Client: The target is a C_GCAxxG_C_C family protein from Geobacteraceae: MSRIQAEQLALAHSESGLHCAESVASAITKLFCPDQAGIVCRMATGFGGGLAGSRQEACGALTGGVLAIGLLCGRTTPEQDRETAYRISTAYRERFMARFGASICQTLRDGFTTDDTRTACRSLTAEAAGMLYDLLQEHGYAVNRF

The starting antibody Fv, numbered sequentially along each chain, is: VH: EVQLQQSGPVLVKPGASVKISCKASGYTFTKGNIHWVRQSNGKSLEWIGRINPKNDSTSYKHNFKDKASLTVDKSSSTAYMELHSLTSEDSAVYYCARRSLDYWGQGTTLTVSS VL: QAVVTQESALTTSPGETVTLTCRSSTGTLIRAYYINWVQEKPDHLFTGLIAGTKKRVPGVPARFSGSLIGDKAALTITGAQTEDEAIYFCALGMIFGMVFGGGTKLTVL

Consultant: All structures and binding outcomes here are computed predictions, not measurements.

Client: What does light Y to R at position 34 do?

Consultant: Predicted affinity rises. In CDR-L1, tyrosine rests against target T114, D116 and T119. Arginine lets go of T114 but forms a salt bridge with D116, a charge pairing that probably helps. This mutant becomes the current lead.

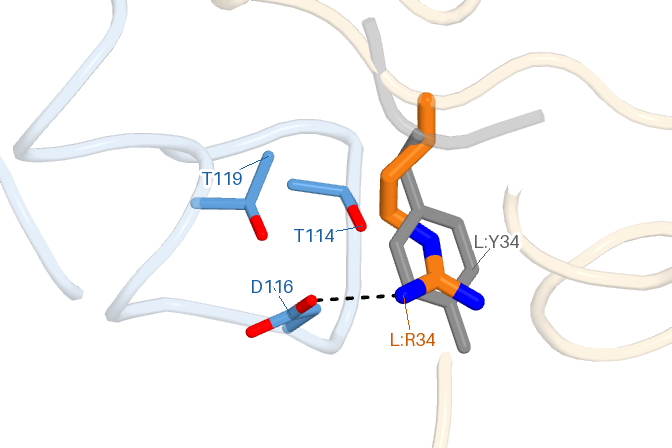
Light Y to R at position 34 near target T114, D116 and T119, with the old side chain gray, the new orange and the target blue. Here and below, any dashes link polar atoms that lie close in one sampled model; the text goes by what most predictions agree on, which may be fewer bonds.

Client: And light Y to I at position 33 with G to E at position 97?

Consultant: Predicted affinity holds about level, so the current lead stays. Isoleucine trades a hydrogen bond to target E127 for wider contact, adding T114, T119 and A120. Light E97 loses glycine's backbone bond to target T113, and light R31 loses its salt bridge to target E15. Gains and losses may cancel.

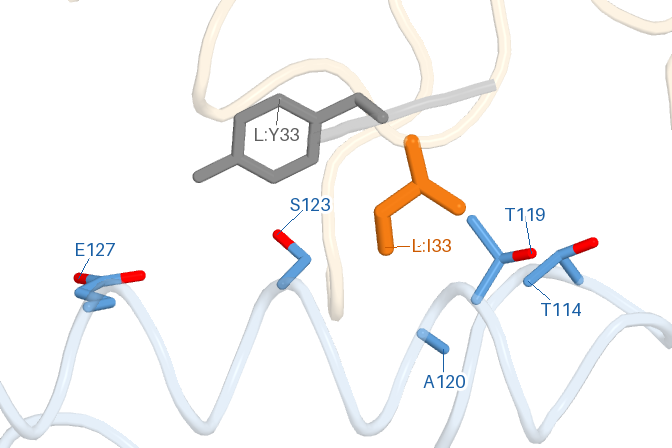
Light Y to I at position 33, with target T114, T119, A120, S123 and E127.

Client: What about light Y to W at position 33 with F to I at position 96?

Consultant: This mutant badly underperforms in silico. In the current lead, light Y33 meets target S123 and E127, while light F96 lies against target F100, G111 and F112. The mutant has no reliable predicted arrangement, so neither replacement can be singled out.

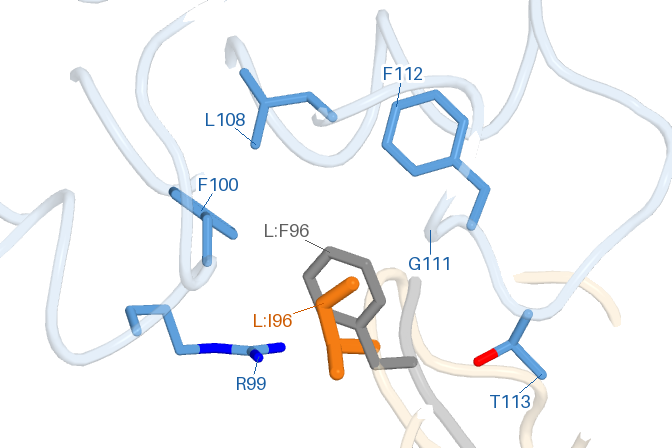
Light F to I at position 96, with target F100, G111 and F112.

Client: Light G to P at position 97?

Consultant: It is far less likely to bind, by the model, which cannot place it confidently. Glycine's backbone hydrogen-bonds to target T113. Proline lacks an amide hydrogen and restricts the backbone, so it may distort CDR-L3.

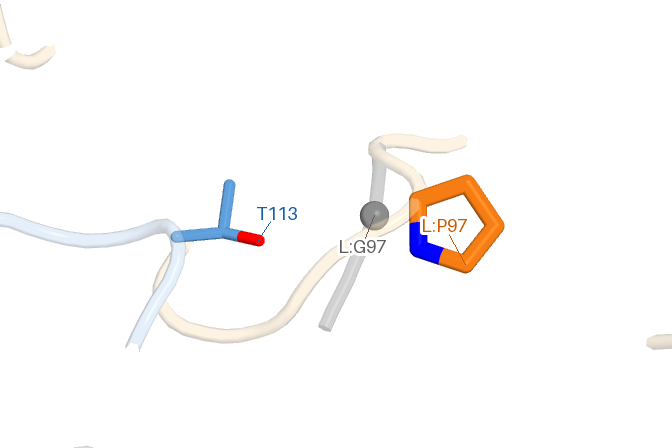
Light G to P at position 97, overlaid on the current lead's pose beside target T113.

Client: Light G to V at position 97?

Consultant: Predicted affinity rises sharply, making this the current lead. The contacts don't readily explain it: valine only grazes target T113 and loses the backbone bond, although heavy R50 now leans on that threonine. Perhaps valine steadies the loop in a shape proline cannot adopt.

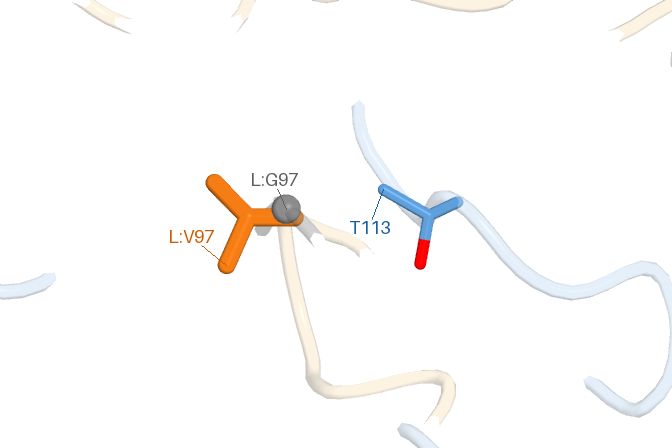
Light G to V at position 97, beside target T113.

Client: How does heavy S to G at position 59 fare?

Consultant: It outperforms the current lead in silico and takes its place. This CDR-H2 serine bonds to the backbone of target G111, whereas glycine makes no lasting contact. However, heavy H35 now touches target T113, and the backbones of light F96 and V97 bond to it in place of light M94. Removing the side chain may let that target loop settle better.

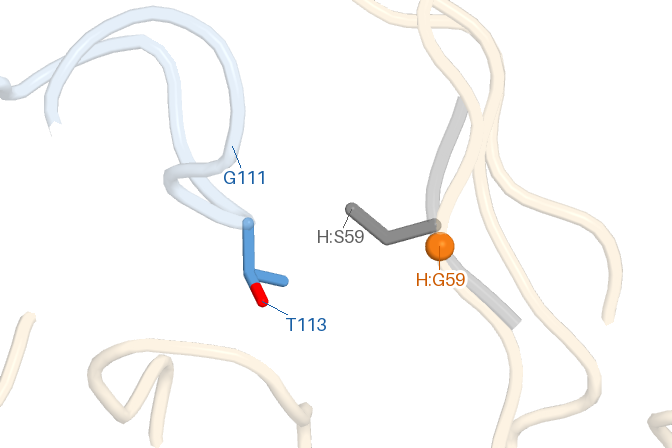
Heavy S to G at position 59, with target G111 and T113.

Client: Light I to V at position 95, plus M to L at position 98?

Consultant: Predicted affinity falls. Valine keeps isoleucine's contacts with target F112, S123 and L124 and its backbone bonds to T113, while leucine touches T113 more than methionine does. No lost contact explains the drop. Valine may fill the space less well, but either replacement could be responsible.

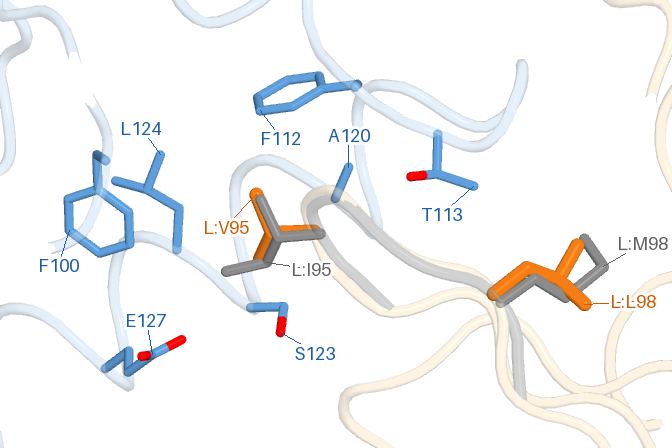
Light I to V at position 95 and M to L at position 98, with target F112, T113, S123 and L124.

Client: Heavy N to L at position 33, with light L to W at position 29?

Consultant: The pair underperforms in silico. In CDR-H1, asparagine hydrogen-bonds to target D115 and the T113 backbone. Leucine stays close, but only its backbone can bond, to D115. Tryptophan meets target E7 instead of Q8 and L11. Either shift could be costly.

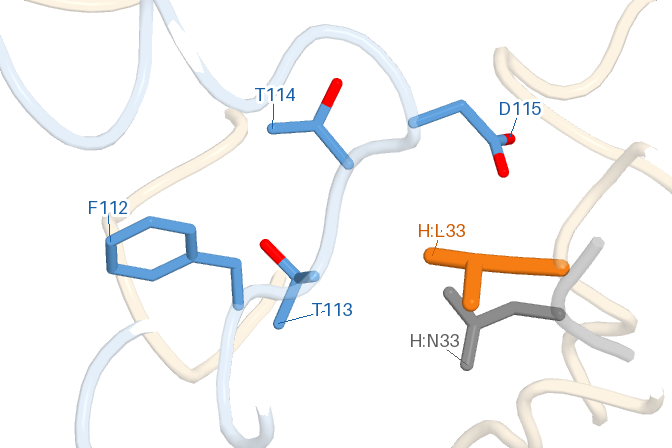
Heavy N to L at position 33, with target T113, T114 and D115.

Client: Light M to Y at position 94?

Consultant: The model makes binding much less likely. Methionine hardly reaches target T113. Tyrosine gains a backbone bond there, but heavy N33 loses its side-chain bond to target D115, and CDR-L1 contacts shift. The bulky ring may disturb neighboring loops.

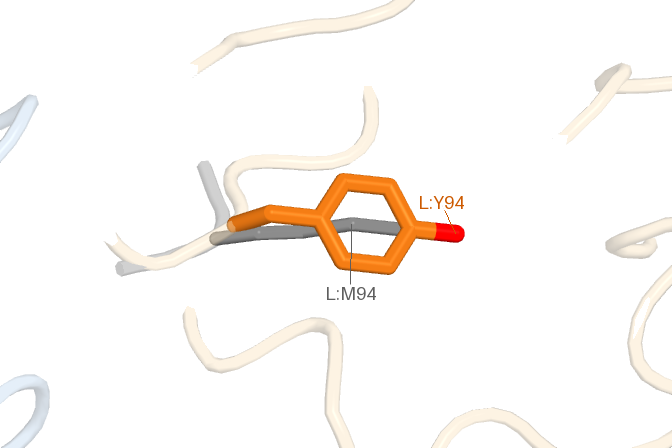
Light M to Y at position 94, with no target residue near enough to draw.

Client: Light R to M at position 31?

Consultant: Predicted affinity falls steeply. Arginine lies along target L11 and forms a salt bridge with E15; neutral methionine holds neither. Light F96 and V97 also lose their backbone bonds to target T113, suggesting that the arginine anchors the wider interface.

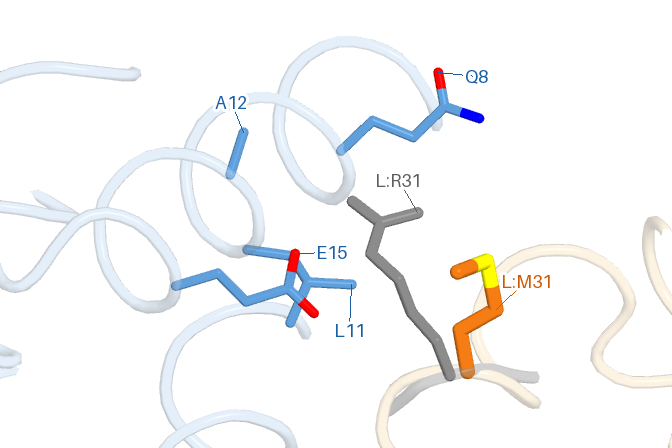
Light R to M at position 31, with target L11 and E15.

Client: Heavy R to K at position 50, together with R to E at position 99?

Consultant: This mutant is less likely to bind, by the model. Lysine bonds to the target backbone at D110 and F112 rather than G111, and leaves T113. In CDR-H3, arginine only brushes target D115. Glutamate bonds to T114 and the D115 backbone but brings like charges together, and heavy N33 loses its hold on D115. Repulsion is plausible, though not isolated.

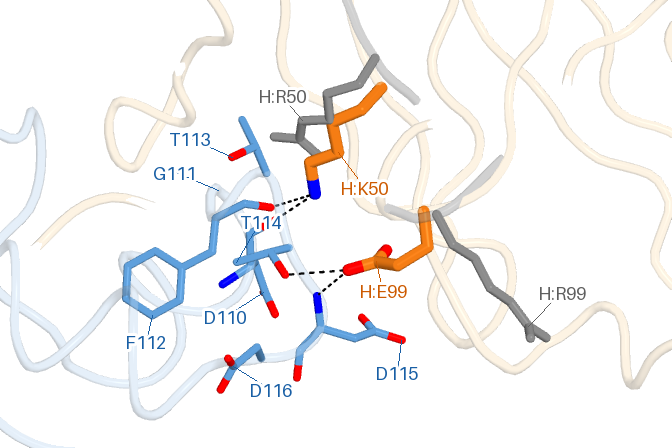
Heavy R to K at position 50 and R to E at position 99, with target D110 through D116.

Client: Light A to R at position 32, with R to Y at position 34?

Consultant: Predicted affinity rises, and both replacements enter the current lead. Light R32 keeps alanine's contacts with target L11 and S123, adding a hydrogen bond to S123 and a salt bridge to E127. The restored tyrosine touches target T114 and D116 without arginine's salt bridge. The new bonds may outweigh that loss, though the replacements aren't separated here.

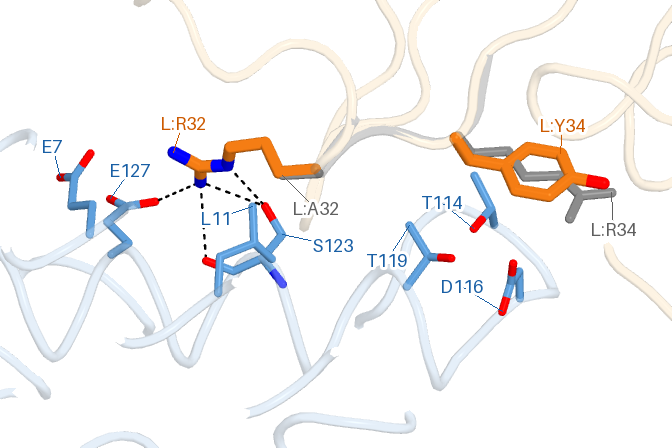
Light A to R at position 32 and R to Y at position 34, with target L11, T114, D116, S123 and E127.

Client: Light I to W at position 95?

Consultant: It underperforms by a wide margin in silico. Tryptophan keeps isoleucine's contacts and also reaches target R99, F100 and E127, but light F96 loses its backbone bond to target T113. The ring is probably too large to sit without displacing its neighbors.

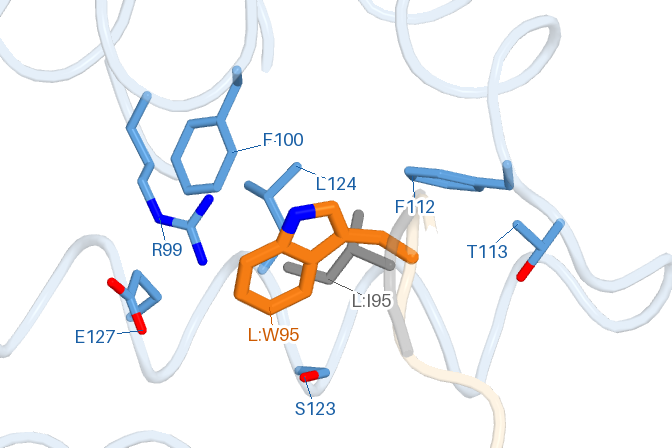
Light I to W at position 95, with target R99, F100, F112, T113, S123, L124 and E127.

Client: Light F to W at position 96?

Consultant: Predicted affinity drops a long way. Tryptophan still meets target F100, G111 and F112 and adds L108, but loses the backbone bond to T113. Its extra bulk may push the loop out of position.

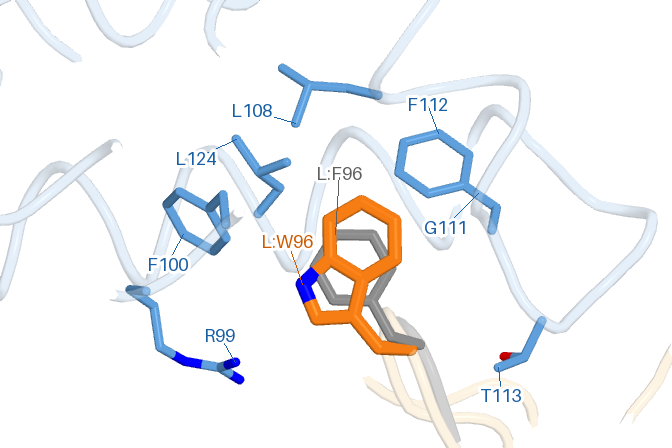
Light F to W at position 96, with target F100, L108, G111, F112 and T113.

Client: Light F to Q at position 96?

Consultant: By the model, binding becomes less likely. Glutamine stays against target F100 and bonds to its backbone and to R99, but gives up G111, F112 and the T113 bond. Polar bonds seem a poor trade for phenylalanine's fit in this aromatic patch.

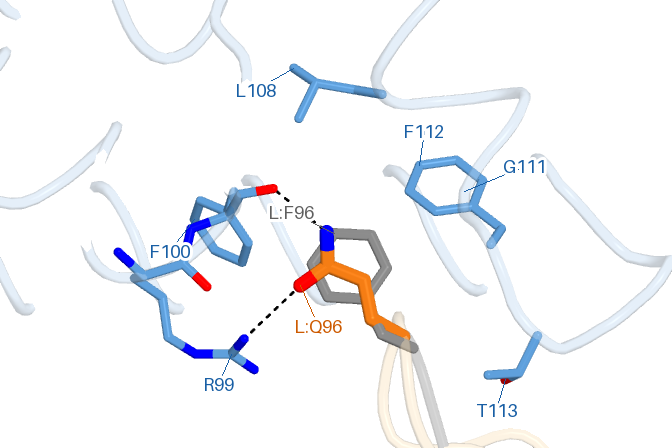
Light F to Q at position 96, with target R99, F100, G111, F112 and T113.

Client: Which design comes out best overall?

Consultant: The current lead, which far outperforms the start in silico and has a confidently predicted interface. It carries heavy S to G at position 59, light A to R at position 32 and light G to V at position 97, with light Y34 restored.

Its sequence is: VH: EVQLQQSGPVLVKPGASVKISCKASGYTFTKGNIHWVRQSNGKSLEWIGRINPKNDSTGYKHNFKDKASLTVDKSSSTAYMELHSLTSEDSAVYYCARRSLDYWGQGTTLTVSS VL: QAVVTQESALTTSPGETVTLTCRSSTGTLIRRYYINWVQEKPDHLFTGLIAGTKKRVPGVPARFSGSLIGDKAALTITGAQTEDEAIYFCALGMIFVMVFGGGTKLTVL

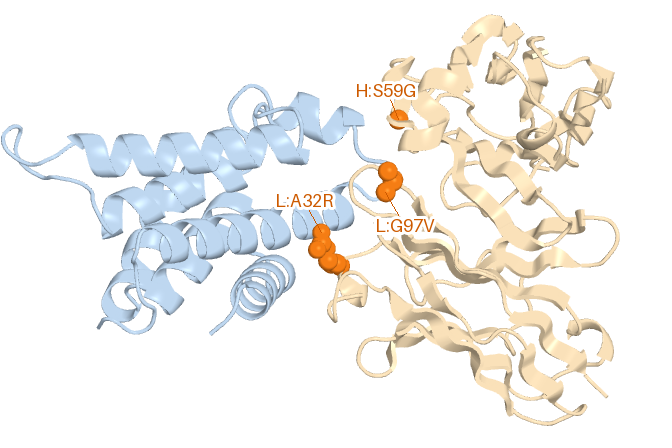
The final complex, with the target pale blue, the binder pale orange and side chains differing from the start as orange spheres.

Client: So what does this target want from a binder?

Consultant: The predictions favor a close hold on the target loop from D110 to D116. Light residues 95 to 97 bond to target T113 through their backbones, while heavy N33 and R50 supply polar side chains for D115 and the loop's backbone. Against the hydrophobic patch of target F100, F112 and L124, they favor isoleucine at light 95 and phenylalanine at light 96. Arginines at light 31 and 32 suit target E15 and E127, and valine at light 97 and glycine at heavy 59 appear to help indirectly.

They disfavor larger rings at light 94 to 96, glutamine at light 96, proline at light 97, losing light R31 and, less certainly, an acidic side chain near target D115.